# Mutating a nanobody against a GIY-YIG nuclease family protein

The target was a GIY-YIG nuclease family protein from an Acetobacteraceae bacterium.

Target sequence: MPSSGMGRYYPLTNEEISQAVKVTRPGAYALGHINKGSAFCVDYIGRSDADLADCLKKHAEAKQYPYFKFMCLKSAKAAFEKECNLYHDFKPDGNDKHPEDSKGNTKEKCPRCPKI

Starting nanobody, numbered sequentially along the chain: QVQLVETGGGLVQTGGSLRLSCKASGRTIDDYIMGWFRQAPGKERDFVAKISRLGRYTTYADSVKGRFTISRDNASNMVYLLMNNLKPEDTAVYYCAARDFYRGTLSYPGDVDYWGQGTQVTVSS

A model of the two together, with the target as the first chain:
């Protein structure tokens, strides 16, 4: 079972997001559920190029996934690269396409596959 | 290379039910989004349903929502379409379809990487 490198999971609620994600930064996230062995199972991988908490709150409002993990990152590029690595590692059932590069930055490349 | 073979088609009366099966061979379907399309006489192939790699997420055409159920069994390399409350407008050749997960979504015939040969479903009044 691959590791996300993202630490603990949290309930996907506005309250938990506000308590866990206290800064406005880019980041990557995994959404998922807990199996009967109390392990976090990845269902969806995403990123935010600017405000990770805002992205997560939109997912919390959609109520599709009960839990999340996250990692704040230094830049939109780092977030895209982490999203790509997580996507390839987990093959998440809830994603129906490969991560897309940041708007206006066609030089961002997936570290795991050719994107051209 | 994936080969897909559909079975379970036939003649059924309005209001009836059928269960289509799609057996895949050559490779396992674990890394494929799977779906069903149908082609009525004189029309193009239309999307019916799709199901994610592990089966947690399904999507249906509006015309079949609530009546059709797609499912998959990756261990047996099978995909199914349970069709309830059939109507004459459901008459068509039904095609099993596979889309490589890494190449994107499955929404249009042009997205399909592998097609089955089709099975005829005829709904009489």
């Amino acid at each position: 079972m691959p590791s996300s490198g993202m630490g603990r999971y949290y309930p996907l609620t506005n309250e938990e997001i506000s308590q866990a994600v206290k800064v406005t930064r880019p980041g990557a996230y995994a959404l998922g559920h807990i199996n009967k062995g109390s392990a976090f199972c990845v269902d969806y991988i995403g990123r935010s190029d600017a405000d990770l908490a805002d992205c997560l709150k939109k997912h919390a409002e959609a109520k599709q996934y009960p839990y999340f993990k996250f990692m704040c990152l230094k830049s939109a590029k780092a977030a895209f690269e982490k999203e790509c690595n997580l996507y390839h590692d987990f093959k998440p059932d809830g994603n129906d396409k490969h991560p897309e590069d940041s708007k206006g930055n066609t030089k961002e490349k997936c570290p795991r596959c050719p994107k051209i | 290379q994936v080969q897909l073979v559909e079975t379970g088609g036939g003649l059924v009366q309005t209001g009836g039910s059928l269960r289509l099966s799609c057996k895949a061979s050559g490779r396992t379907i674990d890394d494929y989004i799977m779906g069903w399309f149908r082609q009525a006489p004189g029309k193009e192939r239309d999307f019916v349903a799709k199901i994610s790699r592990l089966g947690r997420y399904t999507t249906y055409a509006d015309s079949v929502k609530g009546r059709f159920t797609i499912s998959r069994d990756n261990a047996s390399n099978m995909v199914y379409l349970l069709m309830n409350n059939l109507k004459p407008e459901d008459t068509a050749v039904y095609y099993c379809a596979a889309r490589d997960f890494y190449r994107g979504t499955l929404s249009y015939p042009g997205d399909v990487d592998y097609w089955g040969q089709g099975t005829q479903v005829t709904v009489s009044s």

Every structure and effect here was computed rather than measured, with outcomes based on how a prediction model rated the interface.

## 1. Tyrosine 102 to aspartate

Mutating tyrosine 102 to aspartate, in the binder's CDR3 loop, gave a design predicted to bind far better. The starting nanobody could not be placed reliably on the target. Now Asp102 formed a salt bridge with target Lys91, and it both hydrogen-bonded to and rested against target His88. A short, acidic side chain probably suited this pairing of a positive charge and a hydrogen-bond donor. This design became the current lead.

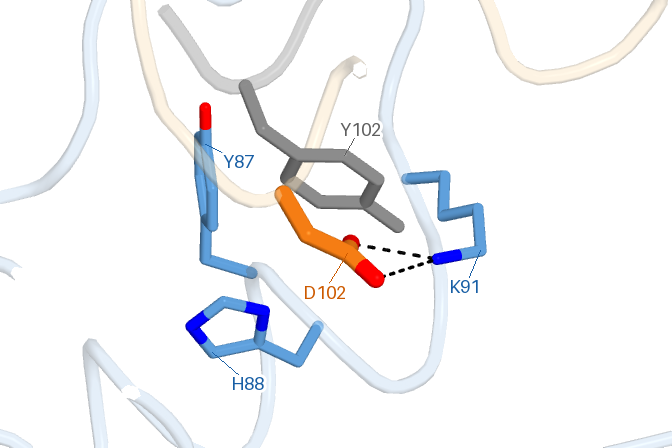
Tyrosine 102 to aspartate, with the old side chain in gray, the new one in orange, and target Tyr87, His88 and Lys91 in blue. Throughout, dashed lines are the polar contacts of just the one model drawn; the text goes by what most predictions agree on, which may be fewer bonds.

## 2. Arginine 103 to phenylalanine

With arginine 103 changed to phenylalanine in CDR3, the design scored about level with the current lead. Arg103 had only grazed target Lys115, and the ring likewise just brushed target Pro114 and Lys115. Binder Thr105 also lost its packing against target Lys97. Neither side chain at 103 seemed to contribute much, and the mutation was not kept.

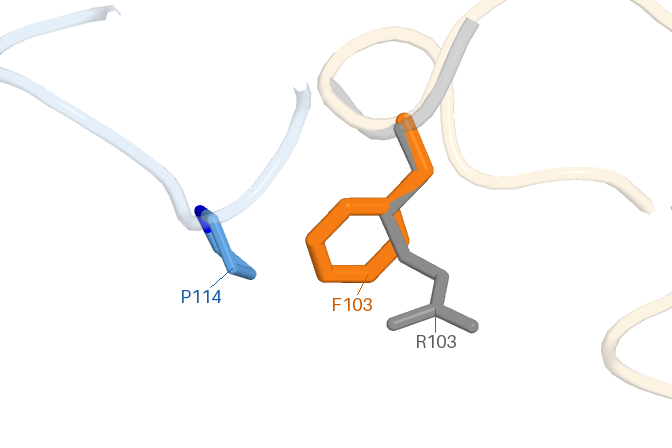
Arginine 103 to phenylalanine, beside target Pro114.

## 3. Lysine 50 to arginine

Changing lysine 50 to arginine in CDR2 made the modelled interaction far weaker. Lys50 had formed a salt bridge with target Asp96, whereas the mutant had no dependable placement. Arginine keeps the charge but has a larger, flatter tip, which may have fitted poorly among the neighbouring residues of this particular design. The current lead stood.

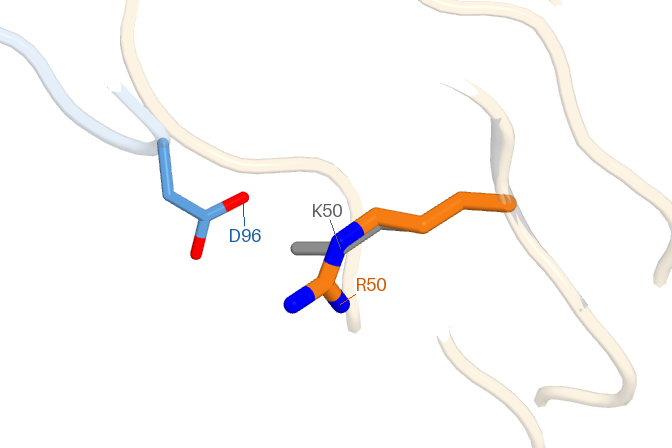
Lysine 50 to arginine, overlaid on the earlier design's pose, with target Asp96.

## 4. Threonine 105 to aspartate

The CDR3 mutation of threonine 105 to aspartate was expected to reduce affinity, and the current lead was retained. Thr105 had hydrogen-bonded to both the side chain and backbone of target Asp96 while lying against target Lys97. Aspartate kept only the Lys97 contact, and the salt bridge from binder Lys50 to Asp96 disappeared too. Removing the hydroxyl donor, with nothing to compensate, probably loosened the hold on Asp96.

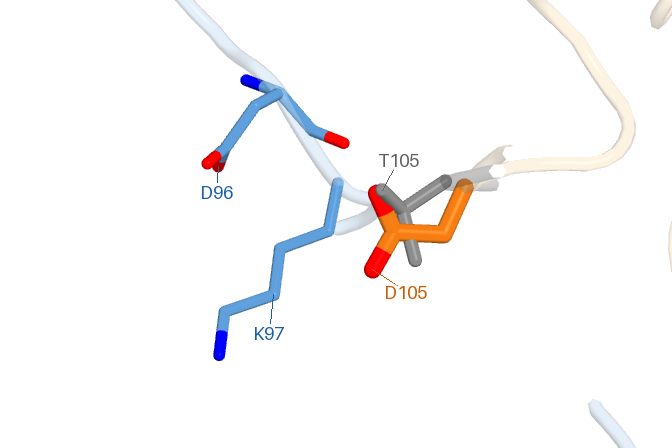
Threonine 105 to aspartate, near target Asp96 and Lys97.

## 5. Phenylalanine 101 to tryptophan

A design taking phenylalanine 101 to tryptophan in CDR3 underperformed in silico and was set aside. Phe101 had nestled against target Tyr87, Lys91 and Pro92, with a hydrogen bond from its backbone to Tyr87. Tryptophan lost that bond and the Pro92 contact.

Next door, binder Asp102 gave up target His88 and Lys91 and leaned on Tyr87, while binder Asp31 gained a salt bridge to Lys91. The larger ring apparently disturbed more than the new contacts repaid.

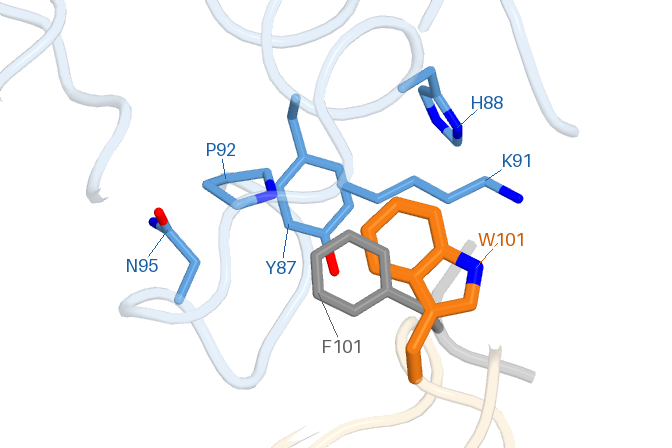
Phenylalanine 101 to tryptophan, among target Tyr87, His88, Lys91, Pro92 and Asn95.

## 6. Serine 52 to tyrosine, leucine 54 to glutamine, glycine 104 to tyrosine

Together, serine 52 to tyrosine, leucine 54 to glutamine and glycine 104 to tyrosine scored far below the current lead. In CDR2, Ser52 and the backbone of Leu54 had hydrogen-bonded to target Asp93, against which Leu54 also packed. In CDR3, Gly104 had lightly touched target Tyr87 and His98. No convincing complex emerged, and the design was dropped. Two large rings in place of small residues may have crowded the interface, but this design could not single out a cause.

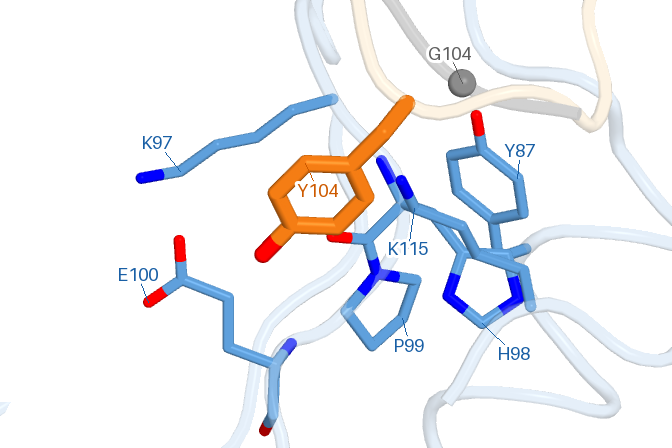
Glycine 104 to tyrosine, overlaid on the earlier design's pose, with target residues including Tyr87, Lys97 and His98.

## 7. Glycine 104 to phenylalanine

On its own, glycine 104 to phenylalanine gave a nanobody predicted to bind far worse. Glycine's faint contacts with target Tyr87 and His98 gave way to an uncertain placement of the whole binder. A residue with little contact can still matter: glycine may have allowed a close approach, or a backbone turn that other residues adopt poorly. Gly104 stayed.

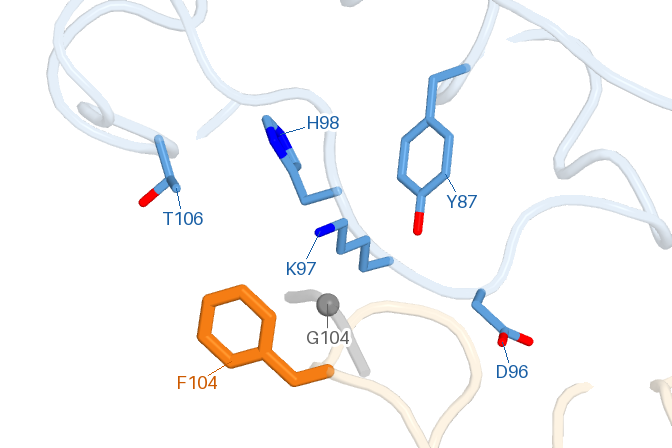
Glycine 104 to phenylalanine, with target Tyr87, Asp96, Lys97, His98 and Thr106.

## 8. Aspartate 31 to histidine

The modelled interaction got weaker on mutating aspartate 31 to histidine in CDR1. Both residues lay against target Lys91, so the contacts did not explain the difference. A negative charge near that lysine may have helped even without a salt bridge. The current lead kept Asp31.

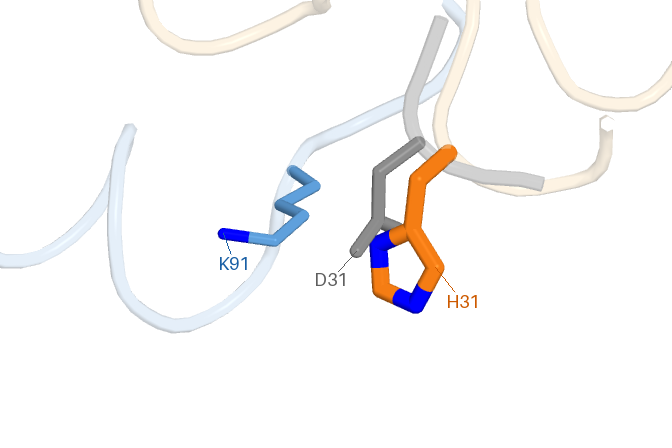
Aspartate 31 to histidine, next to target Lys91.

## 9. Phenylalanine 101 to aspartate

Mutating phenylalanine 101 to aspartate was expected to reduce affinity sharply. The ring's packing against target Tyr87, Lys91 and Pro92 was replaced by no credible binding arrangement. An aromatic ring, a lysine's hydrocarbon stem and a proline offer a largely nonpolar surface, which probably could not repay the cost of stripping water from a carboxylate. The mutation was discarded.

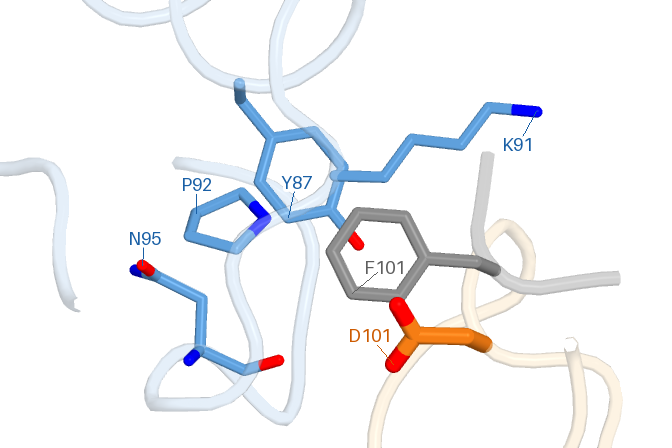
Phenylalanine 101 to aspartate, with target Tyr87, Lys91, Pro92 and Asn95.

## 10. Lysine 50 to tyrosine, tyrosine 57 to isoleucine, aspartate 102 to glycine

The design combining lysine 50 to tyrosine, tyrosine 57 to isoleucine and aspartate 102 to glycine greatly underperformed in silico. It lacked a reliable pose and was not carried forward. The mutations removed the groups behind two salt bridges, from binder Lys50 to target Asp96 and from binder Asp102 to target Lys91. In CDR2, Tyr57 had hydrogen-bonded to target Tyr65 and covered target Asp93 and Gly94. Any of these losses could have contributed.

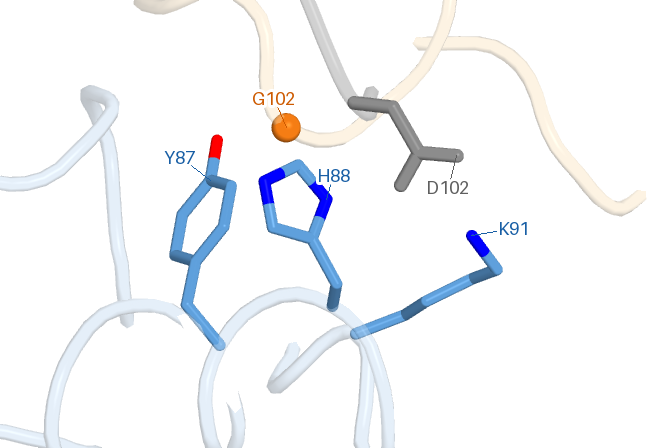
Aspartate 102 to glycine, overlaid on the earlier design's pose, with target Tyr87, His88 and Lys91.

## 11. Lysine 50 to arginine, arginine 103 to lysine, threonine 105 to aspartate

Together, lysine 50 to arginine, arginine 103 to lysine and threonine 105 to aspartate scored far above the current lead, and all three were carried forward. Arg50 preserved the salt bridge to target Asp96. Asp105 still lay against target Lys97, and a backbone-to-backbone hydrogen bond with Asp96 replaced threonine's bonds. Position 103 shifted its glancing contact from target Lys115 to Tyr87 and His98, and binder Ser52 gained packing against target Asp93.

Arg50 and Asp105 had each been unfavorable alone, so their effects depended on context. Perhaps arginine's broader tip could hold Asp96 while offsetting the added negative charge, or Lys103 let the loop settle differently. No single mutation could be credited.

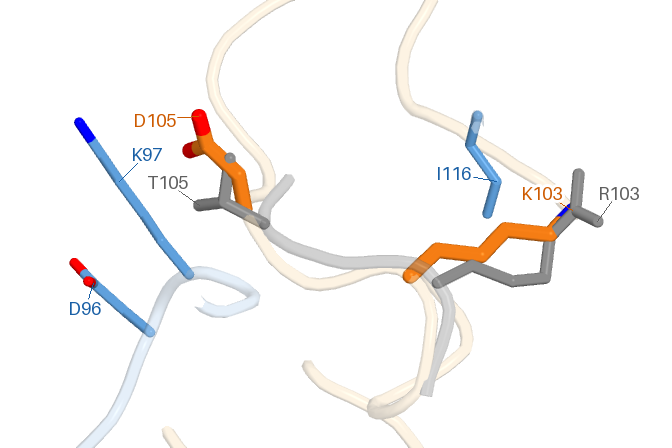
Threonine 105 to aspartate and arginine 103 to lysine, with target Asp96, Lys97 and Ile116.

## 12. Phenylalanine 101 to valine

With phenylalanine 101 mutated to valine, the nanobody was predicted to bind far worse than the current lead. Phe101 had still spanned target Tyr87, Lys91 and Pro92, but the valine design could not be positioned with confidence. Valine is nonpolar too, yet was probably too short to cover that surface. Phenylalanine was retained.

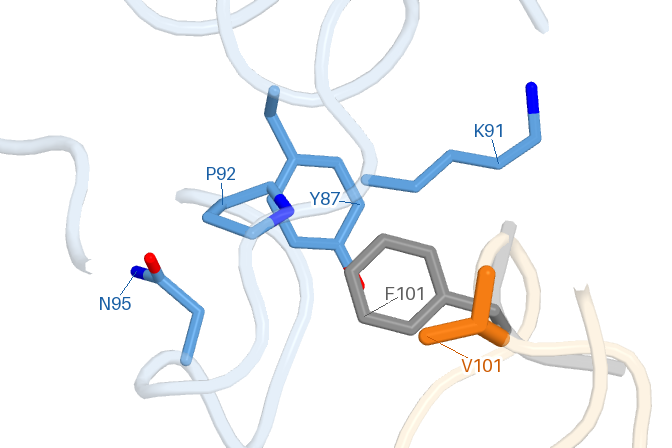
Phenylalanine 101 to valine, with target Tyr87, Lys91, Pro92 and Asn95.

## 13. Lysine 103 to valine, glycine 104 to leucine, aspartate 105 to tyrosine

Changing lysine 103 to valine, glycine 104 to leucine and aspartate 105 to tyrosine made the modelled interaction much weaker. This CDR3 stretch had skimmed target Tyr87 and His98, with Asp105 engaging target Asp96 and Lys97. The more hydrophobic version found no trustworthy pose and was dropped. Losing Gly104 was a plausible cause, given design 7, though the other mutations may also have mattered.

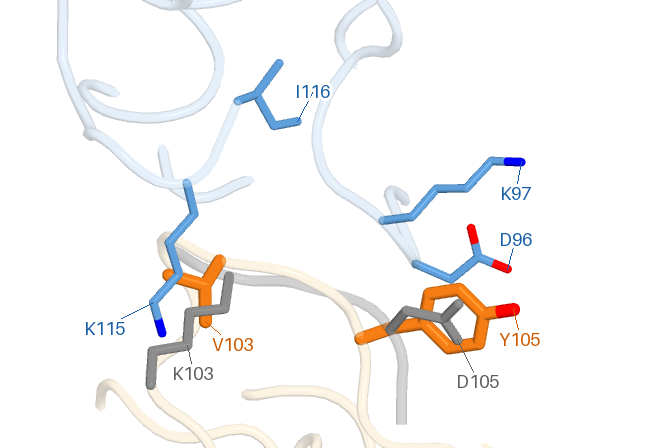
Aspartate 105 to tyrosine and lysine 103 to valine, with target Asp96, Lys97, Lys115 and Ile116.

## 14. Tyrosine 108 to lysine

The CDR3 mutation of tyrosine 108 to lysine was expected to enhance affinity, and this design became the current lead. Neither residue touched the target consistently, so the contacts left the gain unexplained. An indirect effect on loop shape or overall charge was possible.

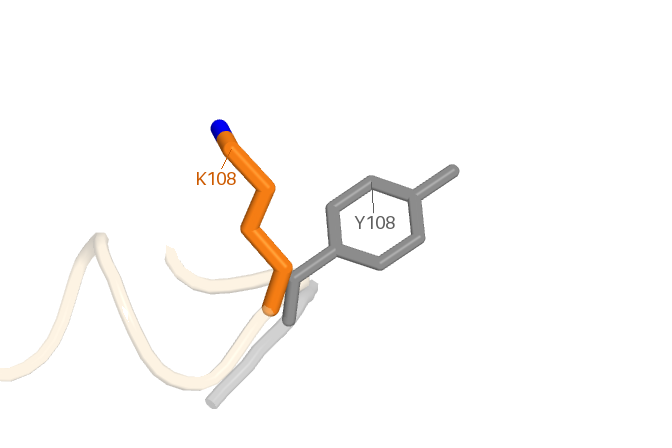
Tyrosine 108 to lysine, with no target residue near enough to be drawn.

## 15. Phenylalanine 101 to valine, with Lys108 present

In the Lys108 background, phenylalanine 101 to valine scored far below the current lead and was not kept. This time there was a pose to inspect. Val101 preserved the backbone hydrogen bond to target Tyr87 and the contact with target Lys91, but no longer packed against Tyr87 or Pro92. That supported the inference that the ring's reach mattered.

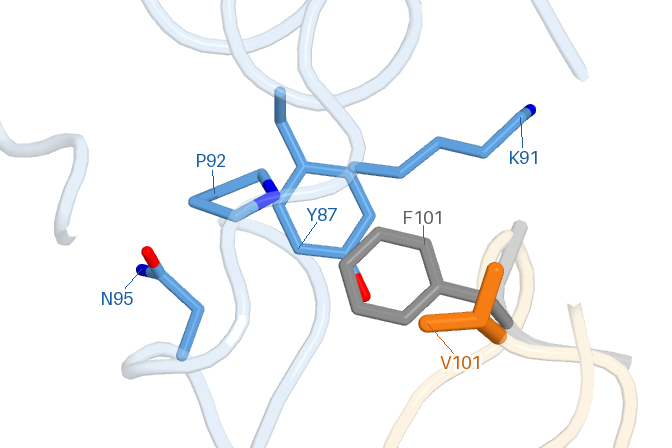
Phenylalanine 101 to valine, shown with target Tyr87, Lys91, Pro92 and Asn95.

## The resulting nanobody

Design 14 was the best overall, with a confidently modelled interface, and was predicted to bind far better than the start. It carried lysine 50 to arginine, tyrosine 102 to aspartate, arginine 103 to lysine, threonine 105 to aspartate and tyrosine 108 to lysine.

Final sequence: QVQLVETGGGLVQTGGSLRLSCKASGRTIDDYIMGWFRQAPGKERDFVARISRLGRYTTYADSVKGRFTISRDNASNMVYLLMNNLKPEDTAVYYCAARDFDKGDLSKPGDVDYWGQGTQVTVSS

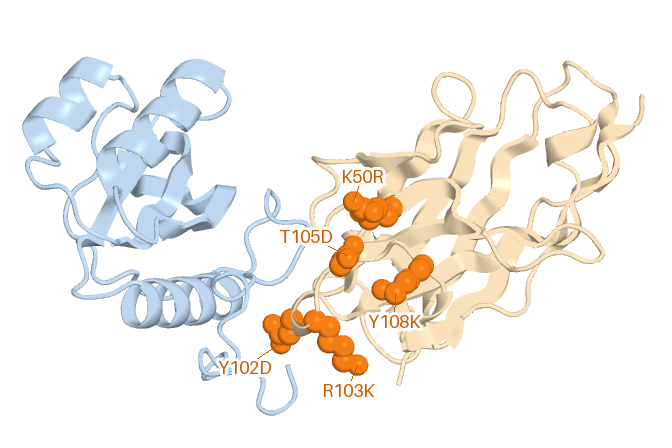
The whole final complex, with the target in pale blue, the binder in pale orange and the side chains that differ from the start as orange spheres.

## What the predictions favored

At the target's helical Tyr87 and His88 and the following loop residues Lys91 and Pro92, the predictions favored a medium-sized aromatic ring beside a short acid: binder Phe101 and Asp102. Aspartate was also preferred to histidine at binder position 31, near Lys91.

Target Asp93 was the hub for CDR2. It took hydrogen bonds from binder Ser52 and the backbones of Arg53, Leu54 and Arg56. Binder Arg56 also formed salt bridges with target Asp43 and Asp93, Arg53 hydrogen-bonded to the backbone of target Lys91, and Tyr57 reached target Tyr65. None of these binder residues was mutated alone, so the case for them rested mainly on modelled contacts.

Around target Asp96 and Lys97, the predictions favored a positive residue at binder position 50 with its salt bridge intact, best as Arg50 together with Lys103 and Asp105. Lys108 helped without a steady contact.

The changes to avoid in the binder were a larger, smaller or charged replacement for Phe101, bulky residues in place of Gly104, and Arg50 or Asp105 introduced alone.